User: The target is a SnoaL-like domain-containing protein from the Terrabacteria group.

Target sequence: MTALDTITRYYDGCSTGDVELMVSTLDADVVHWFLAPNPGSAAVRGGEHLARYWRKVQAMIDARWVVDHCLAGDGEAVIEWTMYWTADGARVATRGAEWFTFSTDGLISEIRSYYQQRPETTELDGFPYAGRGYSVSG

Starting nanobody, numbered sequentially along the chain: QVQLVESGGGLVQAEGSLRLSCLVSGDIDGFLGDGWYRQAPGKQREFVARIRFLDYISYADSVRGRFTISKDNSKKTLYLQMGSLQPEDTAVYYCRLEDDGDYWGQGTQVTVSS

Here is the predicted structure of the unmutated complex.
């Protein structure tokens, strides 16, 4: 199973709130780091805690994650993702990047998350997402 | 077990201010965001303010501009800064944690005298 396959299964779990699926991709001692000064989050530690954390987020804001781009090697991966979610009945997008490291068993052992926490769409100004093969709705 | 403990209620004169705190303790999966609700005598519990993932904040119309919700994730604490208090703000104030179940604190009394 490739790094991309493992990451894809992880985000499928996040998007569906499937705790068992998420836990199957996570090291028991995984740590998820959030970018400061994003005041809505602090580091989440533990595979079961992280899976339940995302289940709550998915339910709260109807979130769905898409992996748009991935570069992997040497026990690490970096991806660009888009999170589609609902703010007051409107569908918005948060684009970001996350770094992944993997345990010797091929499980996700660390996630470092880079995105702006804003109630509106956040993305690269003027970037041609559709033409570059990125998702544009979700 | 998850526990929510409110504090900061009391008696205050009209136009006064209070700051409510809600400490969340126990084995939670991460501190996402929570809300404040209130119940006046003879009325149903009503929404006051909410802060969610991505710092999405909502207020009831009756408190907008007078109340400010905030949180400190590292201390697992939710705050409600109440300003320009009026007698109609008199109520028991409850904090709520949205998790796998609905968790509520026991409430803290706020009484605003004229």
């Amino acid at each position: 199973m490739t790094a991309l396959d493992t990451i894809t299964r992880y985000y499928d779990g996040c998007s569906t709130g499937d705790v068992e699926l998420m836990v199957s991709t996570l090291d028991a001692d995984v740590v998820h780091w959030f970018l400061a000064p994003n005041p809505g989050s602090a580091a989440v530690r533990g595979g079961e805690h992280l899976a339940r954390y995302w289940r709550k987020v998915q339910a709260m804001i109807d979130a769905r994650w898409v992996v748009d781009h991935c570069l992997a090697g040497d026990g690490e991966a970096v991806i660009e993702w888009t999170m589609y979610w609902t703010a007051d009945g409107a569908r918005v997008a948060t684009r970001g990047a996350e770094w992944f490291t993997f345990s010797t068993d091929g499980l996700i052992s660390e996630i470092r998350s880079y995105y702006q926490q804003r109630p509106e769409t956040t993305e690269l100004d003027g970037f041609p997402y559709a033409g570059r093969g990125y998702s544009v709705s979700g | 077990q998850v526990q929510l403990v409110e504090s900061g209620g009391g008696l205050v004169q009209a136009e006064g201010s209070l700051r409510l705190s809600c400490l969340v303790s126990g084995d939670i999966d991460g501190f996402l965001g929570d809300g404040w609700y209130r119940q006046a005598p003879g009325k149903q519990r009503e929404f006051v303010a909410r802060i969610r993932f991505l710092d999405y904040i909502s207020y009831a119309d009756s408190v907008r501009g007078r109340f400010t919700i905030s949180k400190d994730n590292s201390k697992k604490t939710l705050y409600l800064q109440m300003g320009s208090l009026q007698p109609e703000d008199t109520a028991v104030y409850y904090c709520r944690l949205e998790d796998d179940g609905d968790y509520w604190g026991q409430g803290t009394q706020v009484t605003v005298s004229s």

Reply: All structures and outcomes here are computed, with binding judged from predicted interfaces rather than measured.

User: What does D29E/L54F do to the nanobody?

Reply: D29 in CDR1 hydrogen-bonds to target H49 and forms a salt bridge with target R52, while L54 in CDR2 rests against target M83, W85 and Q117. The design is disfavored by the calculation. No reliable pose emerges, so neither longer side chain can be singled out.

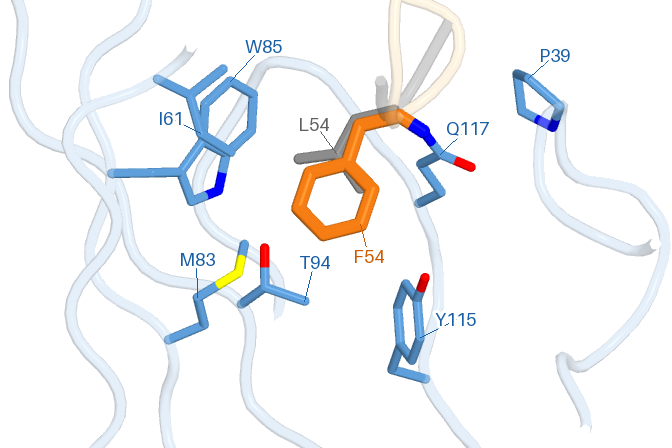
L54F near target M83, W85 and Q117, with the old side chain gray, the new one orange and target residues blue. Each close-up shows one of several predicted models, with close polar atoms joined by dashes; the text follows the consensus of the predictions, so the two can differ.

User: What about D27S/F53L?

Reply: D27 in CDR1 only grazes target H49, but F53 in CDR2 nestles among target Y53, W54, V57, I61 and M83. The calculation disfavors this pair, and the binder cannot be placed confidently. Leucine may underfill the ring's space, though D27S could also contribute.

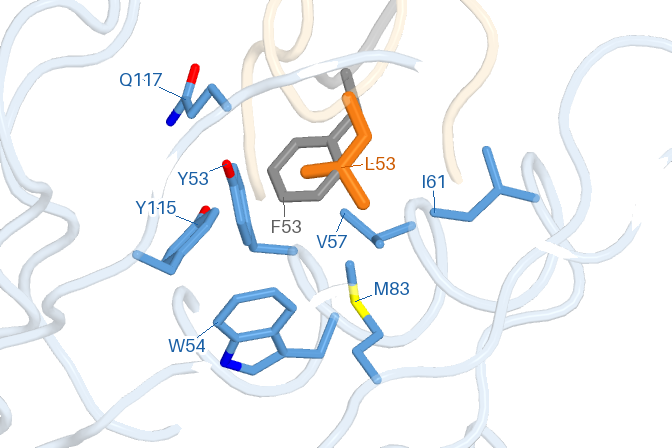
F53L beside target Y53, W54, V57, I61 and M83.

User: And L32N/Y56E?

Reply: L32 in CDR1 lies on target helix residues Y53, K56, V57 and M60, and binder Y56 in CDR2 touches and hydrogen-bonds to target D88. This too is disfavored, with no dependable pose. Asparagine probably suits that greasy surface poorly, and glutamate could repel D88.

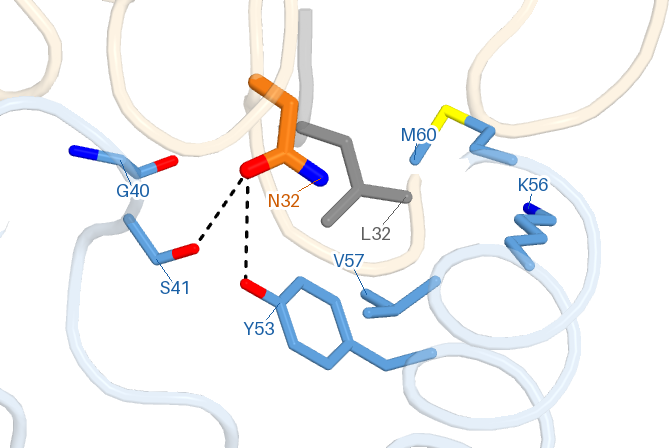
L32N with target Y53, K56, V57 and M60.

User: How does D34L/R52L fare?

Reply: Binder D34 in CDR1 has no lasting target contact, and binder R52 in CDR2 leans on target M60. The calculation favors this design, making it the best design so far. L52 keeps M60, while L34 makes no consistent contact. Binder I28 gains target G40, and binder F31 gains target P39 and a backbone hydrogen bond to target Y53. Binder D29 loses its salt bridge, and F53 loses target M83. Removing two charges may let the loops settle differently, but the credit cannot be divided.

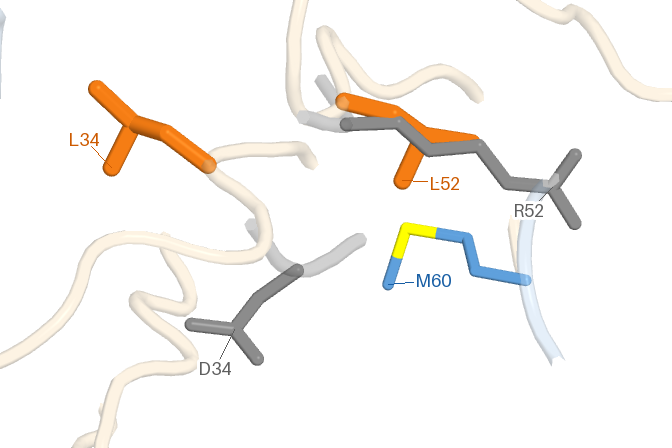
R52L and D34L with target M60.

User: On that new base, what about L32G/L54I?

Reply: L32 now touches target Y53 and K56, and L54 touches target M83, W85, Y115 and Q117. The pair is strongly disfavored and yields no trustworthy pose. Glycine removes a packing side chain, and isoleucine branches closer to the backbone, so both contact patches may suffer.

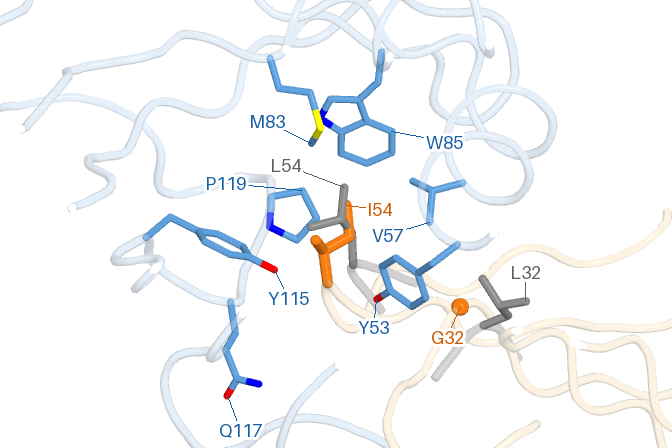
L54I and L32G near target Y53, V57, M83, W85 and Y115.

User: What happens with L32V/F53Y?

Reply: L32 sits against target Y53 and K56, and binder F53 against target V57 and I61. The calculation disfavors the design, leaving its placement uncertain. Valine may reach too short, or the new hydroxyl may lack a partner among nonpolar neighbors.

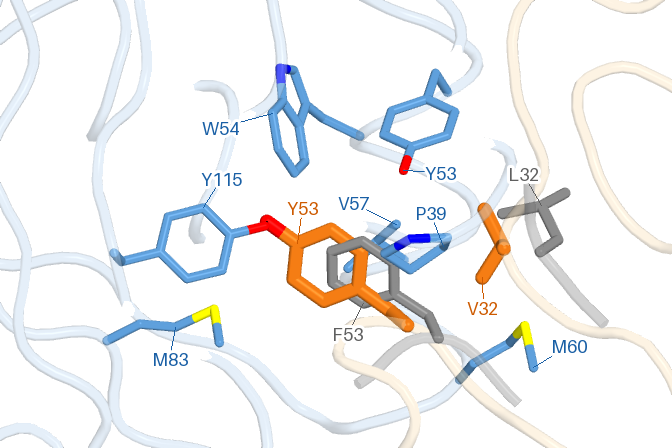
F53Y and L32V near target Y53, W54, V57 and M60.

User: And F31Y alone?

Reply: F31 in CDR1 contacts target P39, and has a backbone hydrogen bond to target Y53. Tyrosine is disfavored, and no convincing pose remains. Only a hydroxyl is added, which suggests little room for a polar tip here.

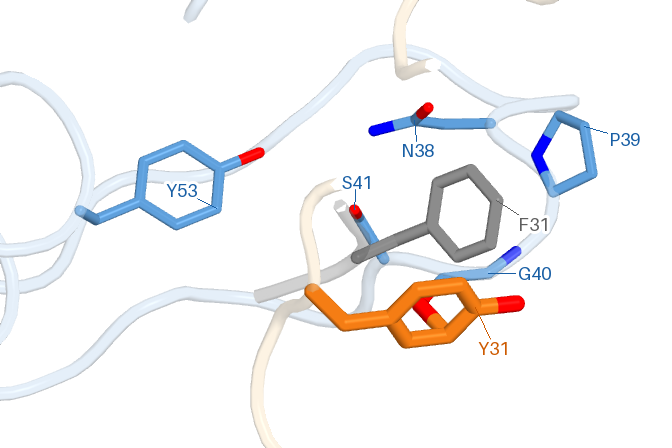
F31Y beside target N38, P39, G40 and Y53.

User: How about D55T?

Reply: D55 in CDR2 just brushes target Q117 and P119. The replacement is disfavored by the calculation, again without a reliable pose. Such light contacts do not explain the result.

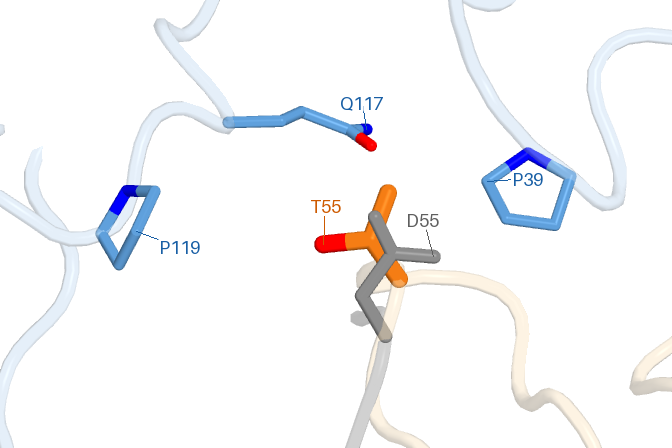
D55T near target Q117 and P119.

User: What comes of G33A/L54F?

Reply: G33 in CDR1 makes no persistent target contact, while L54 lies against target M83, W85, Y115 and Q117. This design is favored and becomes the best design so far, adding both replacements to D34L/R52L. A33 touches target M60, which binder L52 releases. F54 keeps M83, W85 and Y115 and trades Q117 for target I61. The ring plausibly fills this hydrophobic site better, though A33 may share the credit. L54F was disfavored alongside D29E in the starting nanobody, so context seems to matter.

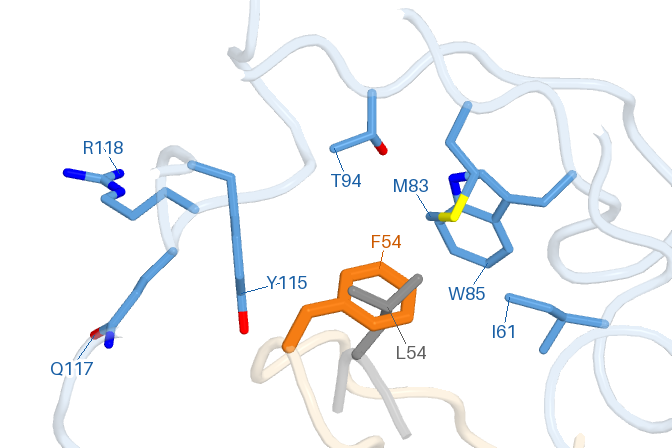
L54F among target I61, M83, W85 and Y115.

User: What if F54->Y follows?

Reply: Binder F54 is surrounded by target I61, M83, W85 and Y115. The calculation disfavors tyrosine. It keeps three of those neighbors but loses I61, while binder D29 picks up target H49. The hydroxyl probably shifts the ring within a site that prefers a nonpolar group.

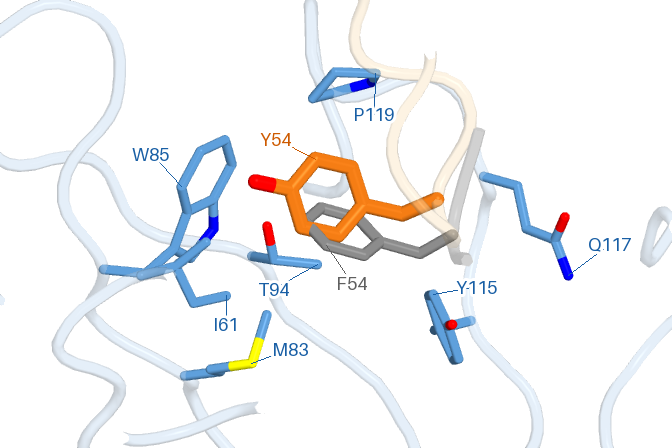
F54Y with target I61, M83, W85 and Y115.

User: And G30->H?

Reply: G30 in CDR1 skims target S41, V44 and Y53. Histidine is disfavored. It reaches target A42, and binder F31 gains target G40, but backbone hydrogen bonds vanish between F31 and target Y53 and between binder D100 and target K56. The added bulk may nudge the binder off the helix.

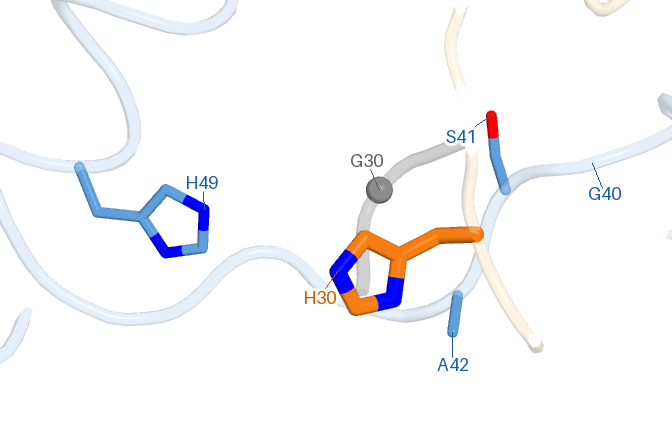
G30H near target G40, S41, A42 and H49, with the old binder laid onto the new pose.

User: What does L32->I/D99->G do?

Reply: L32 contacts target Y53, K56 and M60, and D99 in CDR3 has a backbone hydrogen bond to K56. Favored by the calculation, this pair joins the best design so far. I32 adds target V57, and G99 keeps the bond, which needs no side chain. Binder D29, L52 and N73 gain target H49, W85 and P37, respectively, while A33 loses M60 and D100 loses its backbone bond to K56. Isoleucine may fit the helix better, or glycine may relax CDR3.

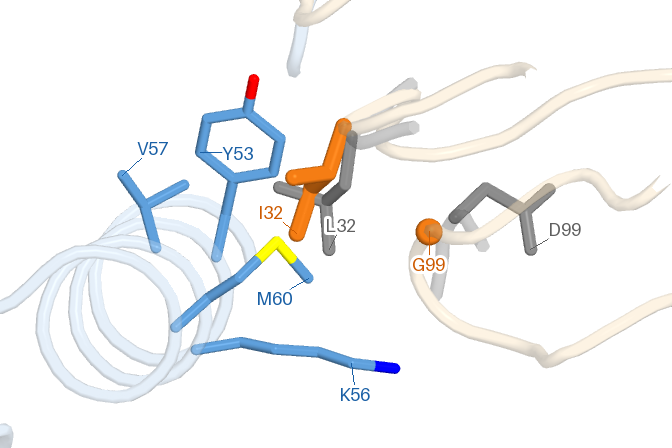
L32I and D99G with target Y53, K56, V57 and M60.

User: How does G99->F turn out?

Reply: G99 holds target K56 through a backbone hydrogen bond. Phenylalanine is strongly disfavored. It hardly reaches K56, and the bond is gone. Binder D29 and D100 both lose target H49, although A33 regains M60. A bulky residue probably distorts CDR3 without finding a surface to cover.

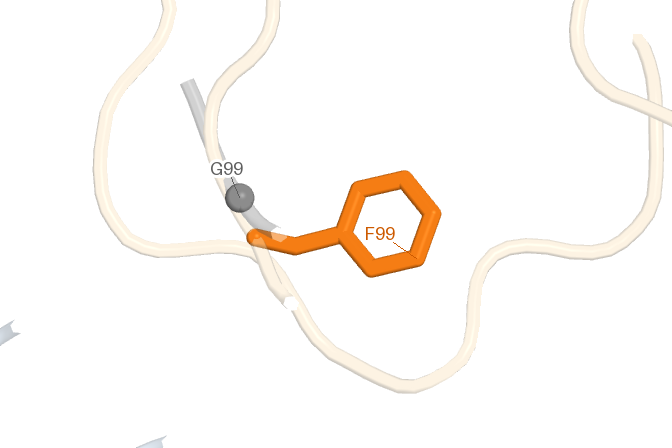
G99F, with no target residue close enough to be drawn.

User: And F53->Q?

Reply: Binder F53 now rests on target F34, W54 and V57, with a backbone hydrogen bond to target Y115. The calculation disfavors glutamine by a wide margin and finds no confident placement. A flexible amide is probably a poor substitute for a nonpolar ring among these aromatic neighbors.

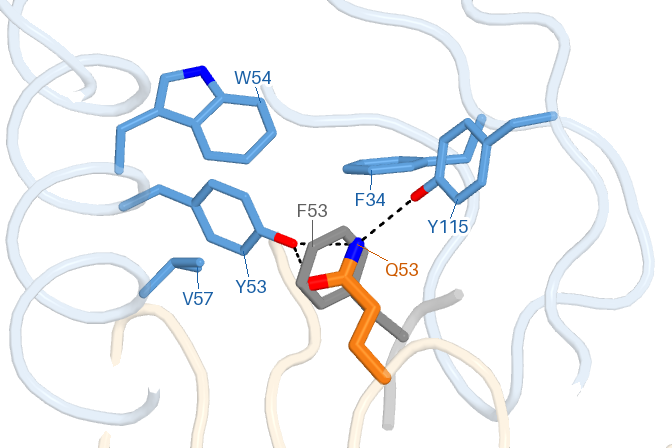
F53Q among target F34, W54, V57 and Y115.

User: What about F54->L/G99->L?

Reply: F54 contacts target I61, M83, W85 and Y115, and G99 makes its backbone bond to target K56. This design is heavily disfavored, with no dependable pose. Leucine may leave space unfilled at 54 and crowd CDR3 at 99, but the effects are not separated.

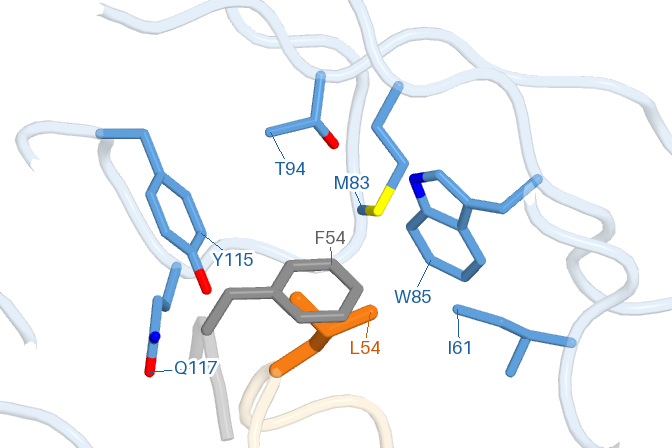
F54L near target I61, M83, W85 and Y115.

User: What does D29->E do on its own?

Reply: Binder D29 lies against target H49 and no longer has its original salt bridge. The calculation favors glutamate, and it is carried forward. E29 makes only glancing contact with H49, so the contacts do not explain the gain. Both replacements from the disfavored first design are now present, in different surroundings.

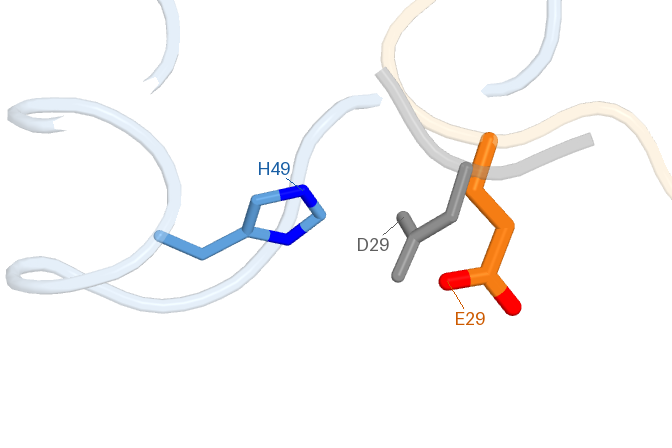
D29E beside target H49.

User: Which design is best overall?

Reply: The one carrying D29->E/L32->I/G33->A/D34->L/R52->L/L54->F/D99->G. It is strongly favored over the start, although its predicted interface is only moderately confident.

Its sequence is: QVQLVESGGGLVQAEGSLRLSCLVSGDIEGFIALGWYRQAPGKQREFVARILFFDYISYADSVRGRFTISKDNSKKTLYLQMGSLQPEDTAVYYCRLEGDGDYWGQGTQVTVSS

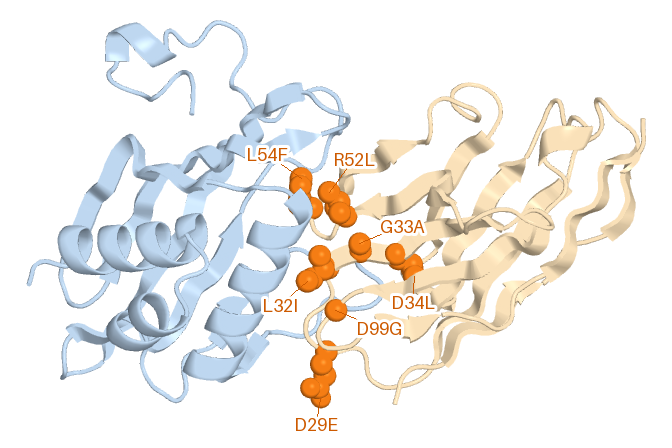
The whole final complex, with the target pale blue, the binder pale orange and side chains that differ from the start as orange spheres.

User: So what does this target want from a binder?

Reply: The predictions favor a hydrophobic center with phenylalanine at binder positions 53 and 54. F53 meets target F34, W54 and V57, while F54 meets target I61, M83, W85 and Y115. Binder I32 covers the target helix at Y53, K56, V57 and M60, and F31 lies on target N38. Leucines at binder 34 and 52, introduced together, end up against target P39 and W85.

Around that center, the predictions favor keeping polar links: backbone bonds from binder F31 to target Y53 and from G99 to target K56, plus bonds from binder D55 to target Q117 and D100 to target H49. Glycine suits binder positions 30 and 99, and glutamate suits 29 in this setting.

They disfavor hydroxyls on the rings at binder 31 and 54, glutamine at 53, threonine at 55, and bulky rings at 30 and 99. Smaller or polar residues at 32 also look unpromising, though they appear only in paired replacements.